Researcher: The target is a HigA family addiction module antidote protein from bacteria, with this sequence: MMRNQMRPIHPGEILREEFVVPFGMSGNALARALHVPANRINAILNESRNLTADTALRLARFFGTTPEFWMNLQKTYELRLAEVSTGVVIQRSIKPNQPGLASPDRSSSPKRSKKVA

The starting antibody Fv is: VH: QVQLVQSGGGVVQPRRSLRLSCAASGFTFSDYGMHWVRQAPGKGLEWVAVISSKLGFKYYADSVKGRFTVSRDNSKNTLYLQMNSLRAEDTSVYYCARGARGSVSPEDTEPQEETWGQGTLVTVSS VL: QPVLTQPPSASGSPGQRVTISCSGSSSNVDFGEVNWYQQLPGTAPKLLIYSDNKRASGVPDRFSGSKSGTSASLAISGLQSEDEAVYYCAALDLSGGLDLVFGGGTKLTVL

Backbone model:
């Protein structure tokens, strides 16, 4: 039996391990720095709450990242979570509407590059 | 056994460059943030830089911003400090230190532990 | 010029209790968490206390930390001759951006 052994990576893991831990910071201290309620930050660090655009803007300002860094982590997490739970069912039950267009790449992949070769 | 072994110090003239190395063993290097801390002779501790465990986000003390660069090579278990435009006030013993574990479960409550290297003297003198 | 102010020296006799203060501000000690380090002569620093009051691995329970407002304190009870060292507090400081800072250090003499 094949089983997906990779888990979705919650943005709270990255926030904790790459930002909070290196500075020896508490969730409460970070929440004070961001001017938000402590339970918002602590829930994100405990991976029980989604990271919103408002939080992404505050984190980006405080840590010197882009807001898109945080939003992309959240987007990737949500997609991976959905793939693990319902991805196989979706692929089996929904036919591609336009198979020739079903592989649109963001400019780095096959249908557009076929002519480039 | 957790060890941090430092190298690369010495005597150097002002405005020159020097690179310090800190070789790690006995633990999973890529799970830990890493720090540089310095101590001028007869003086207290001064934090220099930190680099995060996996994505390599870097932060510096104001006294070294723009002149020093921290980096890591997780495949070689080695931390570096590139020191450019050296000044007399950069004369110090430089320590590398392993910070808290960055890749842990959110429920991890184990007591924190830090490991420091033996220190490397850098003397900036004309 | 340390952002965190410690007394330059402290002393006590074996078996006594000594406290070492660390005075900061709303941008560091009050805002974040305080660590304490011990540096024995000729050696690298060793973490004693993290997160204000939690003992690091292997640190005896006669070492304790506390914090109130902009001031932190390290207490050493049952003072022993091997406790003779320099003690540093450390905290995140936000006054000029993200900066980790140490106090000036307190040289503890055991009489």
């Amino acid at each position: 039996m094949m089983r997906n052994q990779m888990r979705p990576i919650h943005p709270g893991e990255i926030l904790r391990e790459e930002f909070v831990v290196p500075f020896g910071m508490s969730g409460n201290a970070l929440a004070r720095a961001l001017h938000v309620p402590a339970n918002r930050i602590n829930a994100i660090l405990n991976e029980s709450r989604n990271l919103t655009a408002d939080t992404a803007l505050r984190l980006a300002r405080f840590f010197g990242t882009t807001p898109e860094f945080w939003m992309n982590l959240q987007k990737t997490y949500e997609l991976r979570l959905a793939e693990v739970s319902t991805g196989v069912v979706i692929q089996r039950s929904i036919k591609p509407n336009q198979p020739g267009l079903a592989s649109p790449d963001r400019s780095s992949s096959p249908k557009r590059s076929k002519k480039v070769a | 056994q957790v060890q941090l072994v430092q190298s690369g110090g010495g005597v150097v003239q002002p405005r020159r460059s020097l690179r310090l190395s800190c070789a790690a063993s006995g633990f999973t290097f890529s799970d830990y943030g890493m720090h540089w801390v310095r101590q001028a002779p007869g003086k207290g501790l001064e934090w220099v830089a930190v680099i995060s465990s996996k994505l390599g986000f870097k932060y510096y003390a104001d006294s070294v911003k723009g002149r020093f660069t921290v980096s890591r090579d997780n495949s070689k278990n080695t931390l570096y400090l590139q020191m450019n435009s050296l000044r007399a006030e950069d004369t110090s013993v430089y320590y590398c230190a392993r910070g808290a574990r960055g890749s842990v479960s959110p429920e991890d409550t184990e007591p924190q532990e830090e490991t420091w290297g033996q220190g490397t003297l850098v003397t900036v003198s004309s | 010029q340390p952002v965190l102010t410690q007394p330059p020296s402290a002393s006590g006799s074996p078996g006594q209790r000594v406290t070492i203060s660390c005075s900061g501000s709303s941008s560091n000690v009050d805002f974040g968490e305080v660590n304490w380090y011990q540096q024995l002569p000729g050696t690298a620093p060793k973490l004693l206390i993290y997160s204000d009051n939690k003992r690091a691995s292997g640190v005896p329970d006669r070492f304790s930390g506390s914090k109130s407002g902009t001031s932190a304190s390290l207490a050493i009870s049952g003072l022993q001759s091997e406790d003779e060292a320099v003690y540093y507090c450390a905290a995140l400081d936000l006054s000029g951006g993200l900066d980790l800072v140490f106090g000036g250090g307190t040289k503890l003499t055991v009489l």

Modeller: Every structure and binding effect discussed here is a computational prediction, not a measurement.

Researcher: I number each chain sequentially, with H: for heavy, L: for light and no prefix for the target. L:Phe31, in CDR-L1, rests against Ala33. Is L:p.Phe31Leu predicted to reduce binding?

Modeller: No, predicted binding holds. Leucine lies against Ala29 and Arg32 instead. L:Leu92 picks up Met25, while H:His35 loses its hydrogen bond to the Pro22 backbone. These exchanges seem to cancel out, and the starting design remains our template, the best so far.

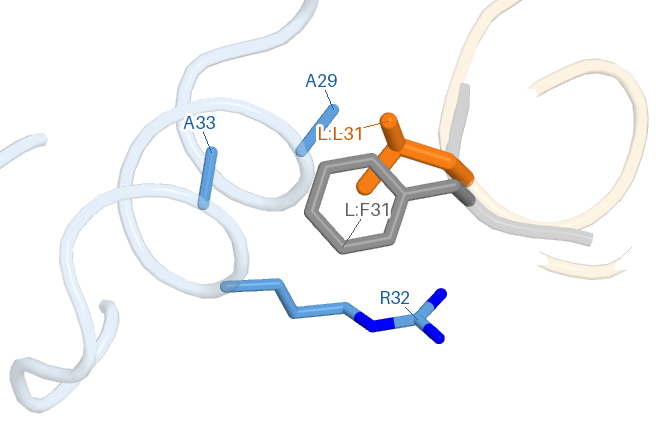
L:p.Phe31Leu beside Ala29, Arg32 and Ala33, with the old side chain gray, the new one orange and target residues blue. Each close-up shows one of several predicted models, with close polar atoms joined by dashes; the discussion ignores those that don't recur across predictions.

Researcher: At that same position facing Ala33, does predicted binding get worse or better with L:p.Phe31Trp?

Modeller: Better, most likely, and this becomes the template. Tryptophan covers both Ala29 and Ala33, donates a hydrogen bond to the Ala29 backbone, and bonds to Arg32 through its own backbone. Small alanines probably leave room for a broad ring, whose NH offers something phenylalanine and leucine lack. Elsewhere, H:Leu55 reaches Ile14 and L:Glu33 bonds to the Ser26 backbone.

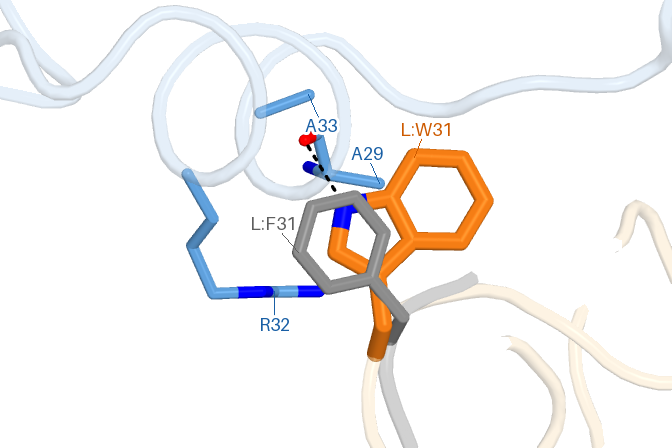
L:p.Phe31Trp with Ala29, Arg32 and Ala33.

Researcher: In CDR-H2, H:Val50 and H:Tyr59 both touch Phe23, and the tyrosine hydrogen-bonds to the Phe63 backbone. Tell me what H:p.Val50Trp/H:p.Tyr59Trp does to predicted affinity.

Modeller: Lowers it sharply, so the template stays. H:Trp50 contacts Pro22 and Phe23, and H:Trp59 contacts Phe19, Phe23 and Phe63. However, the hydrogen bond to Phe63 disappears, as does the one from H:His35 to Pro22. The added bulk may displace polar contacts, though neither replacement can be blamed separately.

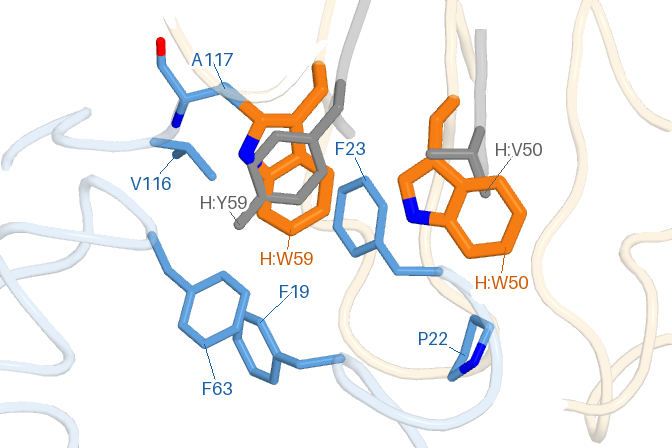
H:p.Val50Trp/H:p.Tyr59Trp with Phe19, Pro22, Phe23 and Phe63.

Researcher: H:Arg101, in CDR-H3, only grazes Val21. Is H:p.Arg101Lys a predicted upgrade?

Modeller: No, more of a sidegrade, and arginine stays. Lysine keeps the positive charge and the faint contact, which probably explains the similar result. Elsewhere, L:Glu33 gains a salt bridge with Arg32 and H:Pro106 slips off Arg16.

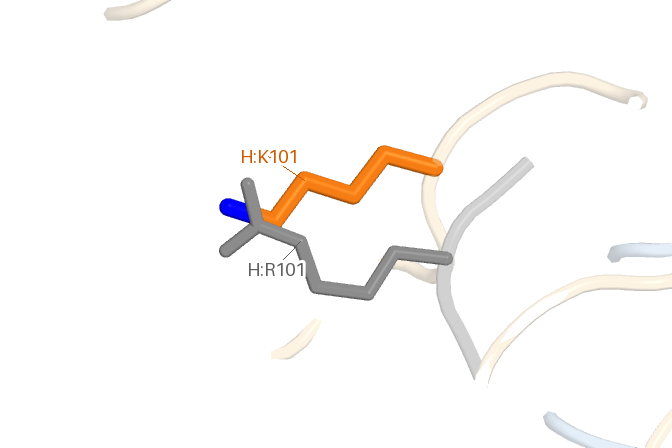
H:p.Arg101Lys, with no target residue near enough to draw.

Researcher: H:Pro106, in CDR-H3, sits against Arg16 and Asn46, and L:Leu100, in CDR-L3, against Phe23. Does H:p.Pro106Gly/L:p.Leu100Asp reduce modelled binding?

Modeller: Yes, it reduces it greatly in the model, and neither is kept. Glycine makes no lasting contact, and aspartate hardly reaches Phe23. Losing proline may loosen the loop, and a charge beside a nonpolar ring may be costly, but this variant cannot separate the two.

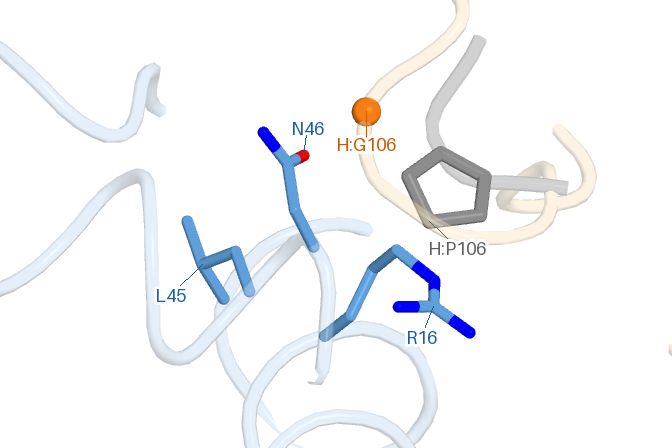
H:p.Pro106Gly with Arg16, Leu45 and Asn46.

Researcher: H:Ser52, in CDR-H2, nestles against Glu18 and hydrogen-bonds to it. Is binding expected to get worse or better with H:p.Ser52Asn?

Modeller: Worse, most likely, so serine stays. Asparagine keeps those contacts and even adds a bond to the Glu18 backbone, but H:Leu55 loses Ile14 and H:Pro106 loses Arg16. The larger side chain may shift the binder slightly. An extra hydrogen bond is no guarantee of improvement.

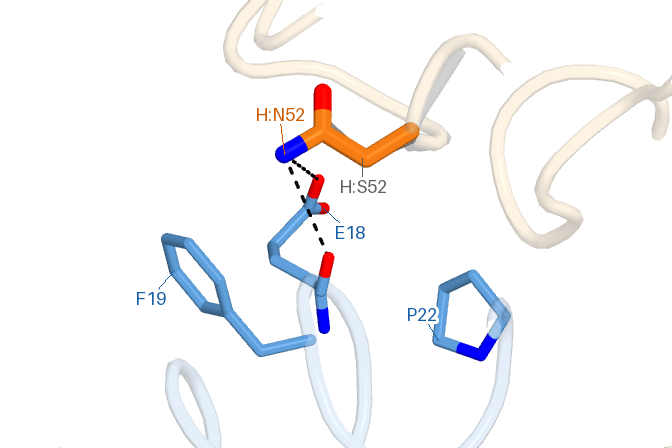
H:p.Ser52Asn with Glu18, Phe19 and Pro22.

Researcher: In the template, neither L:Asp30 in CDR-L1 nor L:Asp99 in CDR-L3 touches the target consistently. What does L:p.Asp30Gly/L:p.Asp99Lys do to computed affinity?

Modeller: Raises it, and both enter the template. Neither new residue makes a steady contact either. L:Leu98 gains Met25 while L:Leu100 loses its packing against Phe23, which hardly explains the gain. Loop shape or reduced negative charge could matter, and I cannot credit either replacement alone.

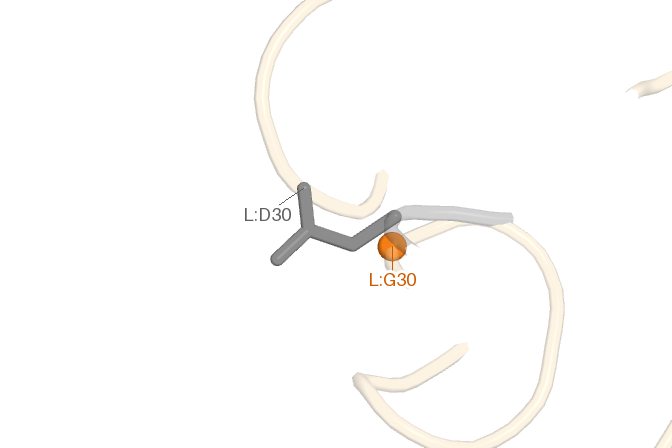
L:p.Asp30Gly, with no target residue within drawing range.

Researcher: L:Leu98, in CDR-L3, now lies among Phe23, Met25, Phe62 and Phe63. Is L:p.Leu98Phe an upgrade in the model?

Modeller: No, a predicted downgrade, so leucine stays. The ring keeps the phenylalanine contacts but loses Met25, as does L:Leu92. A new salt bridge from H:Arg101 to Glu17 and contact between H:Val104 and Leu45 do not compensate. Branched leucine probably fits this hydrophobic patch better than a flat ring.

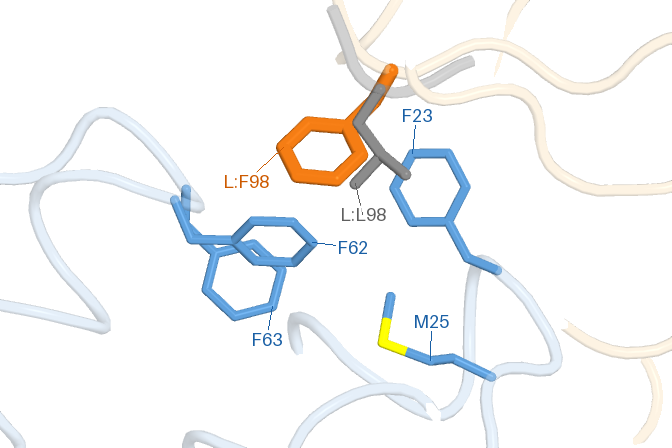
L:p.Leu98Phe with Phe23, Met25, Phe62 and Phe63.

Researcher: H:Ser53, in CDR-H2, hydrogen-bonds to Glu18. Is H:p.Ser53Gly expected to reduce binding?

Modeller: No, predicted binding holds, and the template is unchanged. Glycine gives up the bond and only brushes Glu18. Neighbouring residues still hold that glutamate, which may make this hydroxyl dispensable.

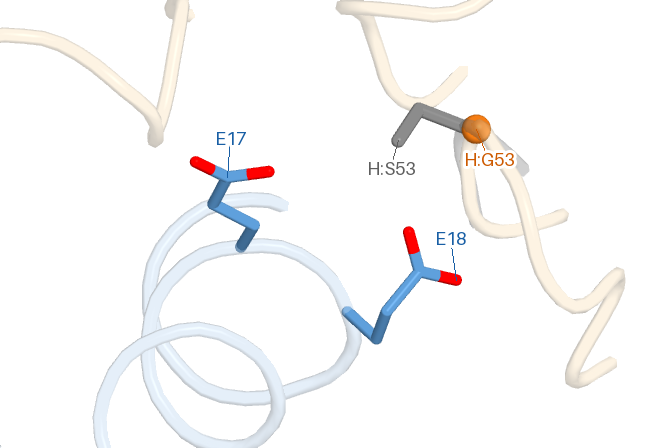
H:p.Ser53Gly with Glu17 and Glu18.

Researcher: L:Glu33, in CDR-L1, rests on Ser26 and hydrogen-bonds to its side chain and backbone. Does modelled binding get worse or better with L:p.Glu33Leu?

Modeller: Worse, most likely, so glutamate stays. Leucine still touches Ser26, but its side chain cannot form hydrogen bonds. This target loop appears to need a polar partner.

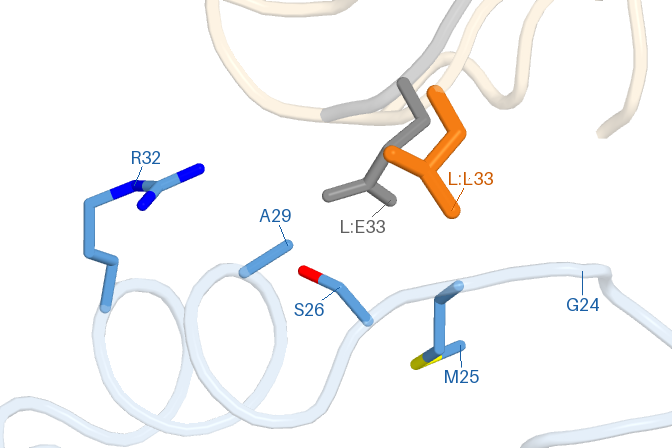
L:p.Glu33Leu with Met25, Ser26, Ala29 and Arg32.

Researcher: H:Leu55, in CDR-H2, leans on Ile14 and Glu18, and its backbone bonds to Glu18. Tell me what H:p.Leu55Gly does to predicted affinity.

Modeller: Lowers it greatly, and leucine is retained. Glycine scarcely touches Glu18, losing both the packing and the backbone bond. H:Val50 gains Pro22 and H:Lys54 settles against Glu18, without rescuing the variant. Leucine probably both covers nonpolar surface and steadies the loop around the glutamate.

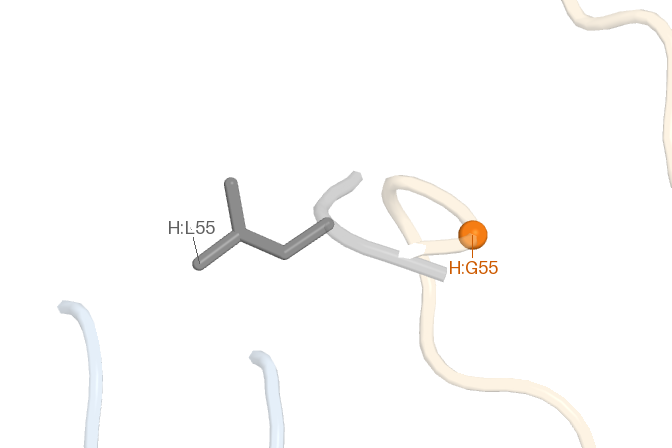
H:p.Leu55Gly, with the old binder laid onto the new pose and no target residue close enough to draw.

Researcher: H:Phe57, in CDR-H2, contacts Phe19 and Phe69, while L:Leu100 now just skims Phe23. Is H:p.Phe57Ile/L:p.Leu100Met a predicted upgrade?

Modeller: No, more of a sidegrade, and neither is adopted. Isoleucine keeps Phe19 but loses Phe69, while methionine restores packing against Phe23. Both positions remain hydrophobic, and a loss may offset a gain, or both effects may be small.

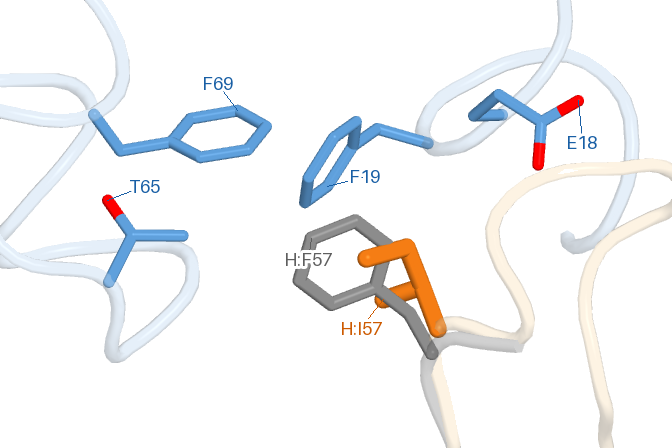
H:p.Phe57Ile with Glu18, Phe19, Thr65 and Phe69.

Researcher: L:Gly32, in CDR-L1, makes only glancing contact with Ala29 and Arg32. Does L:p.Gly32Trp reduce computed binding?

Modeller: Yes, it is predicted to reduce it severely, so glycine stays. The new ring reaches Met25, Ala33 and Phe62, but L:Trp31 loses its packing and hydrogen bond at Ala29, and L:Leu98 loses Met25. It apparently crowds out neighbours that already fit well.

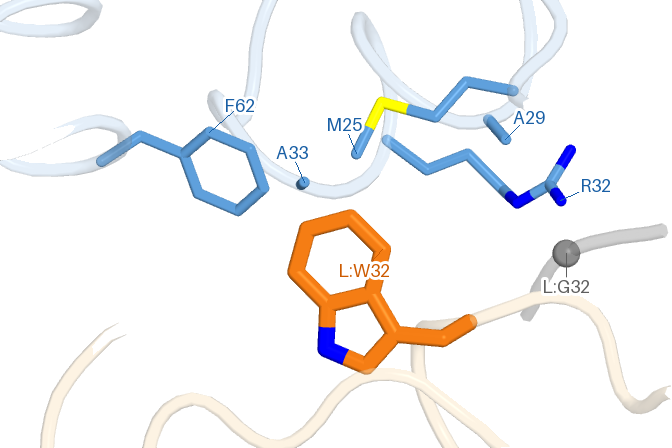
L:p.Gly32Trp with Met25, Ala29, Arg32, Ala33 and Phe62.

Researcher: H:Gly99, in CDR-H3, has no stable target contact. Does predicted binding get worse or better with H:p.Gly99Ile?

Modeller: Better, most likely, and it joins the template. Isoleucine itself only brushes Pro22 and Phe23. However, H:Arg101 now forms a salt bridge with Glu17 and lies against Val21, and the H:Ser53 backbone bonds to Glu18, although L:Glu33 loses its packing on Ser26. The benefit may be indirect, with a stiffer residue positioning the loop.

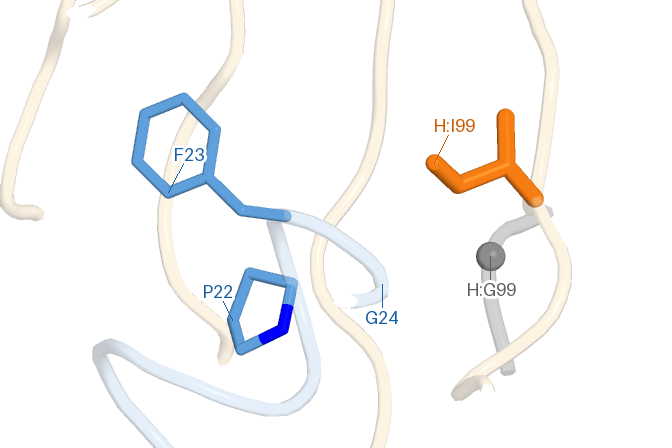
H:p.Gly99Ile with Pro22, Phe23 and Gly24.

Researcher: Which design is best overall?

Modeller: That last variant, carrying H:p.Gly99Ile/L:p.Asp30Gly/L:p.Phe31Trp/L:p.Asp99Lys. It is predicted to bind far better than the starting design, with a confidently modelled interface. Its sequence is: VH: QVQLVQSGGGVVQPRRSLRLSCAASGFTFSDYGMHWVRQAPGKGLEWVAVISSKLGFKYYADSVKGRFTVSRDNSKNTLYLQMNSLRAEDTSVYYCARIARGSVSPEDTEPQEETWGQGTLVTVSS VL: QPVLTQPPSASGSPGQRVTISCSGSSSNVGWGEVNWYQQLPGTAPKLLIYSDNKRASGVPDRFSGSKSGTSASLAISGLQSEDEAVYYCAALDLSGGLKLVFGGGTKLTVL

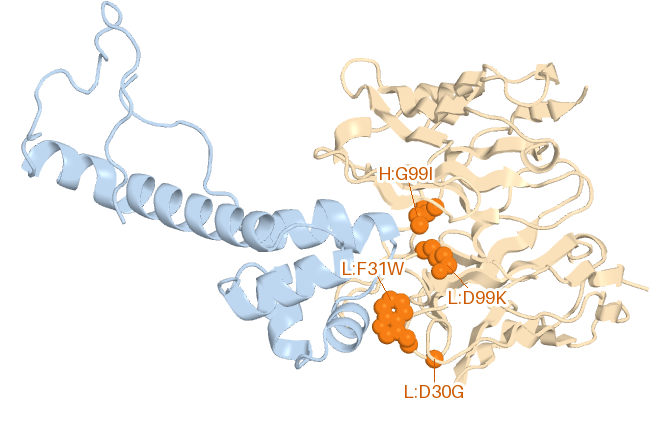
The whole final complex, with the target pale blue, the binder pale orange and side chains that differ from the start as orange spheres.

Researcher: What does this target want from a binder?

Modeller: The predictions favor well-fitted hydrophobic side chains over the patch formed by Phe19, Phe23, Met25, Phe62, Phe63 and Phe69. L:Leu98 suits its centre, supported by L:Leu92, L:Leu94, H:Val50, H:Phe57 and H:Tyr59. Around Glu18, they favor small, polar H:Ser52, backbone hydrogen bonds and the bulk of H:Leu55, while the H:Ser53 hydroxyl looks optional. They also favor tryptophan at L:31 over Ala29 and Ala33, a hydrogen-bonding glutamate at L:33 for Ser26, and isoleucine over glycine at H:99. Removing both aspartates at L:30 and L:99 is favored as a pair.

They disfavor large rings at L:32, at L:98, or at H:50 and H:59 together, along with glycine at H:55 and the pairing of glycine at H:106 with aspartate at L:100. Added bulk tends to fare poorly where it costs neighbouring residues their contacts.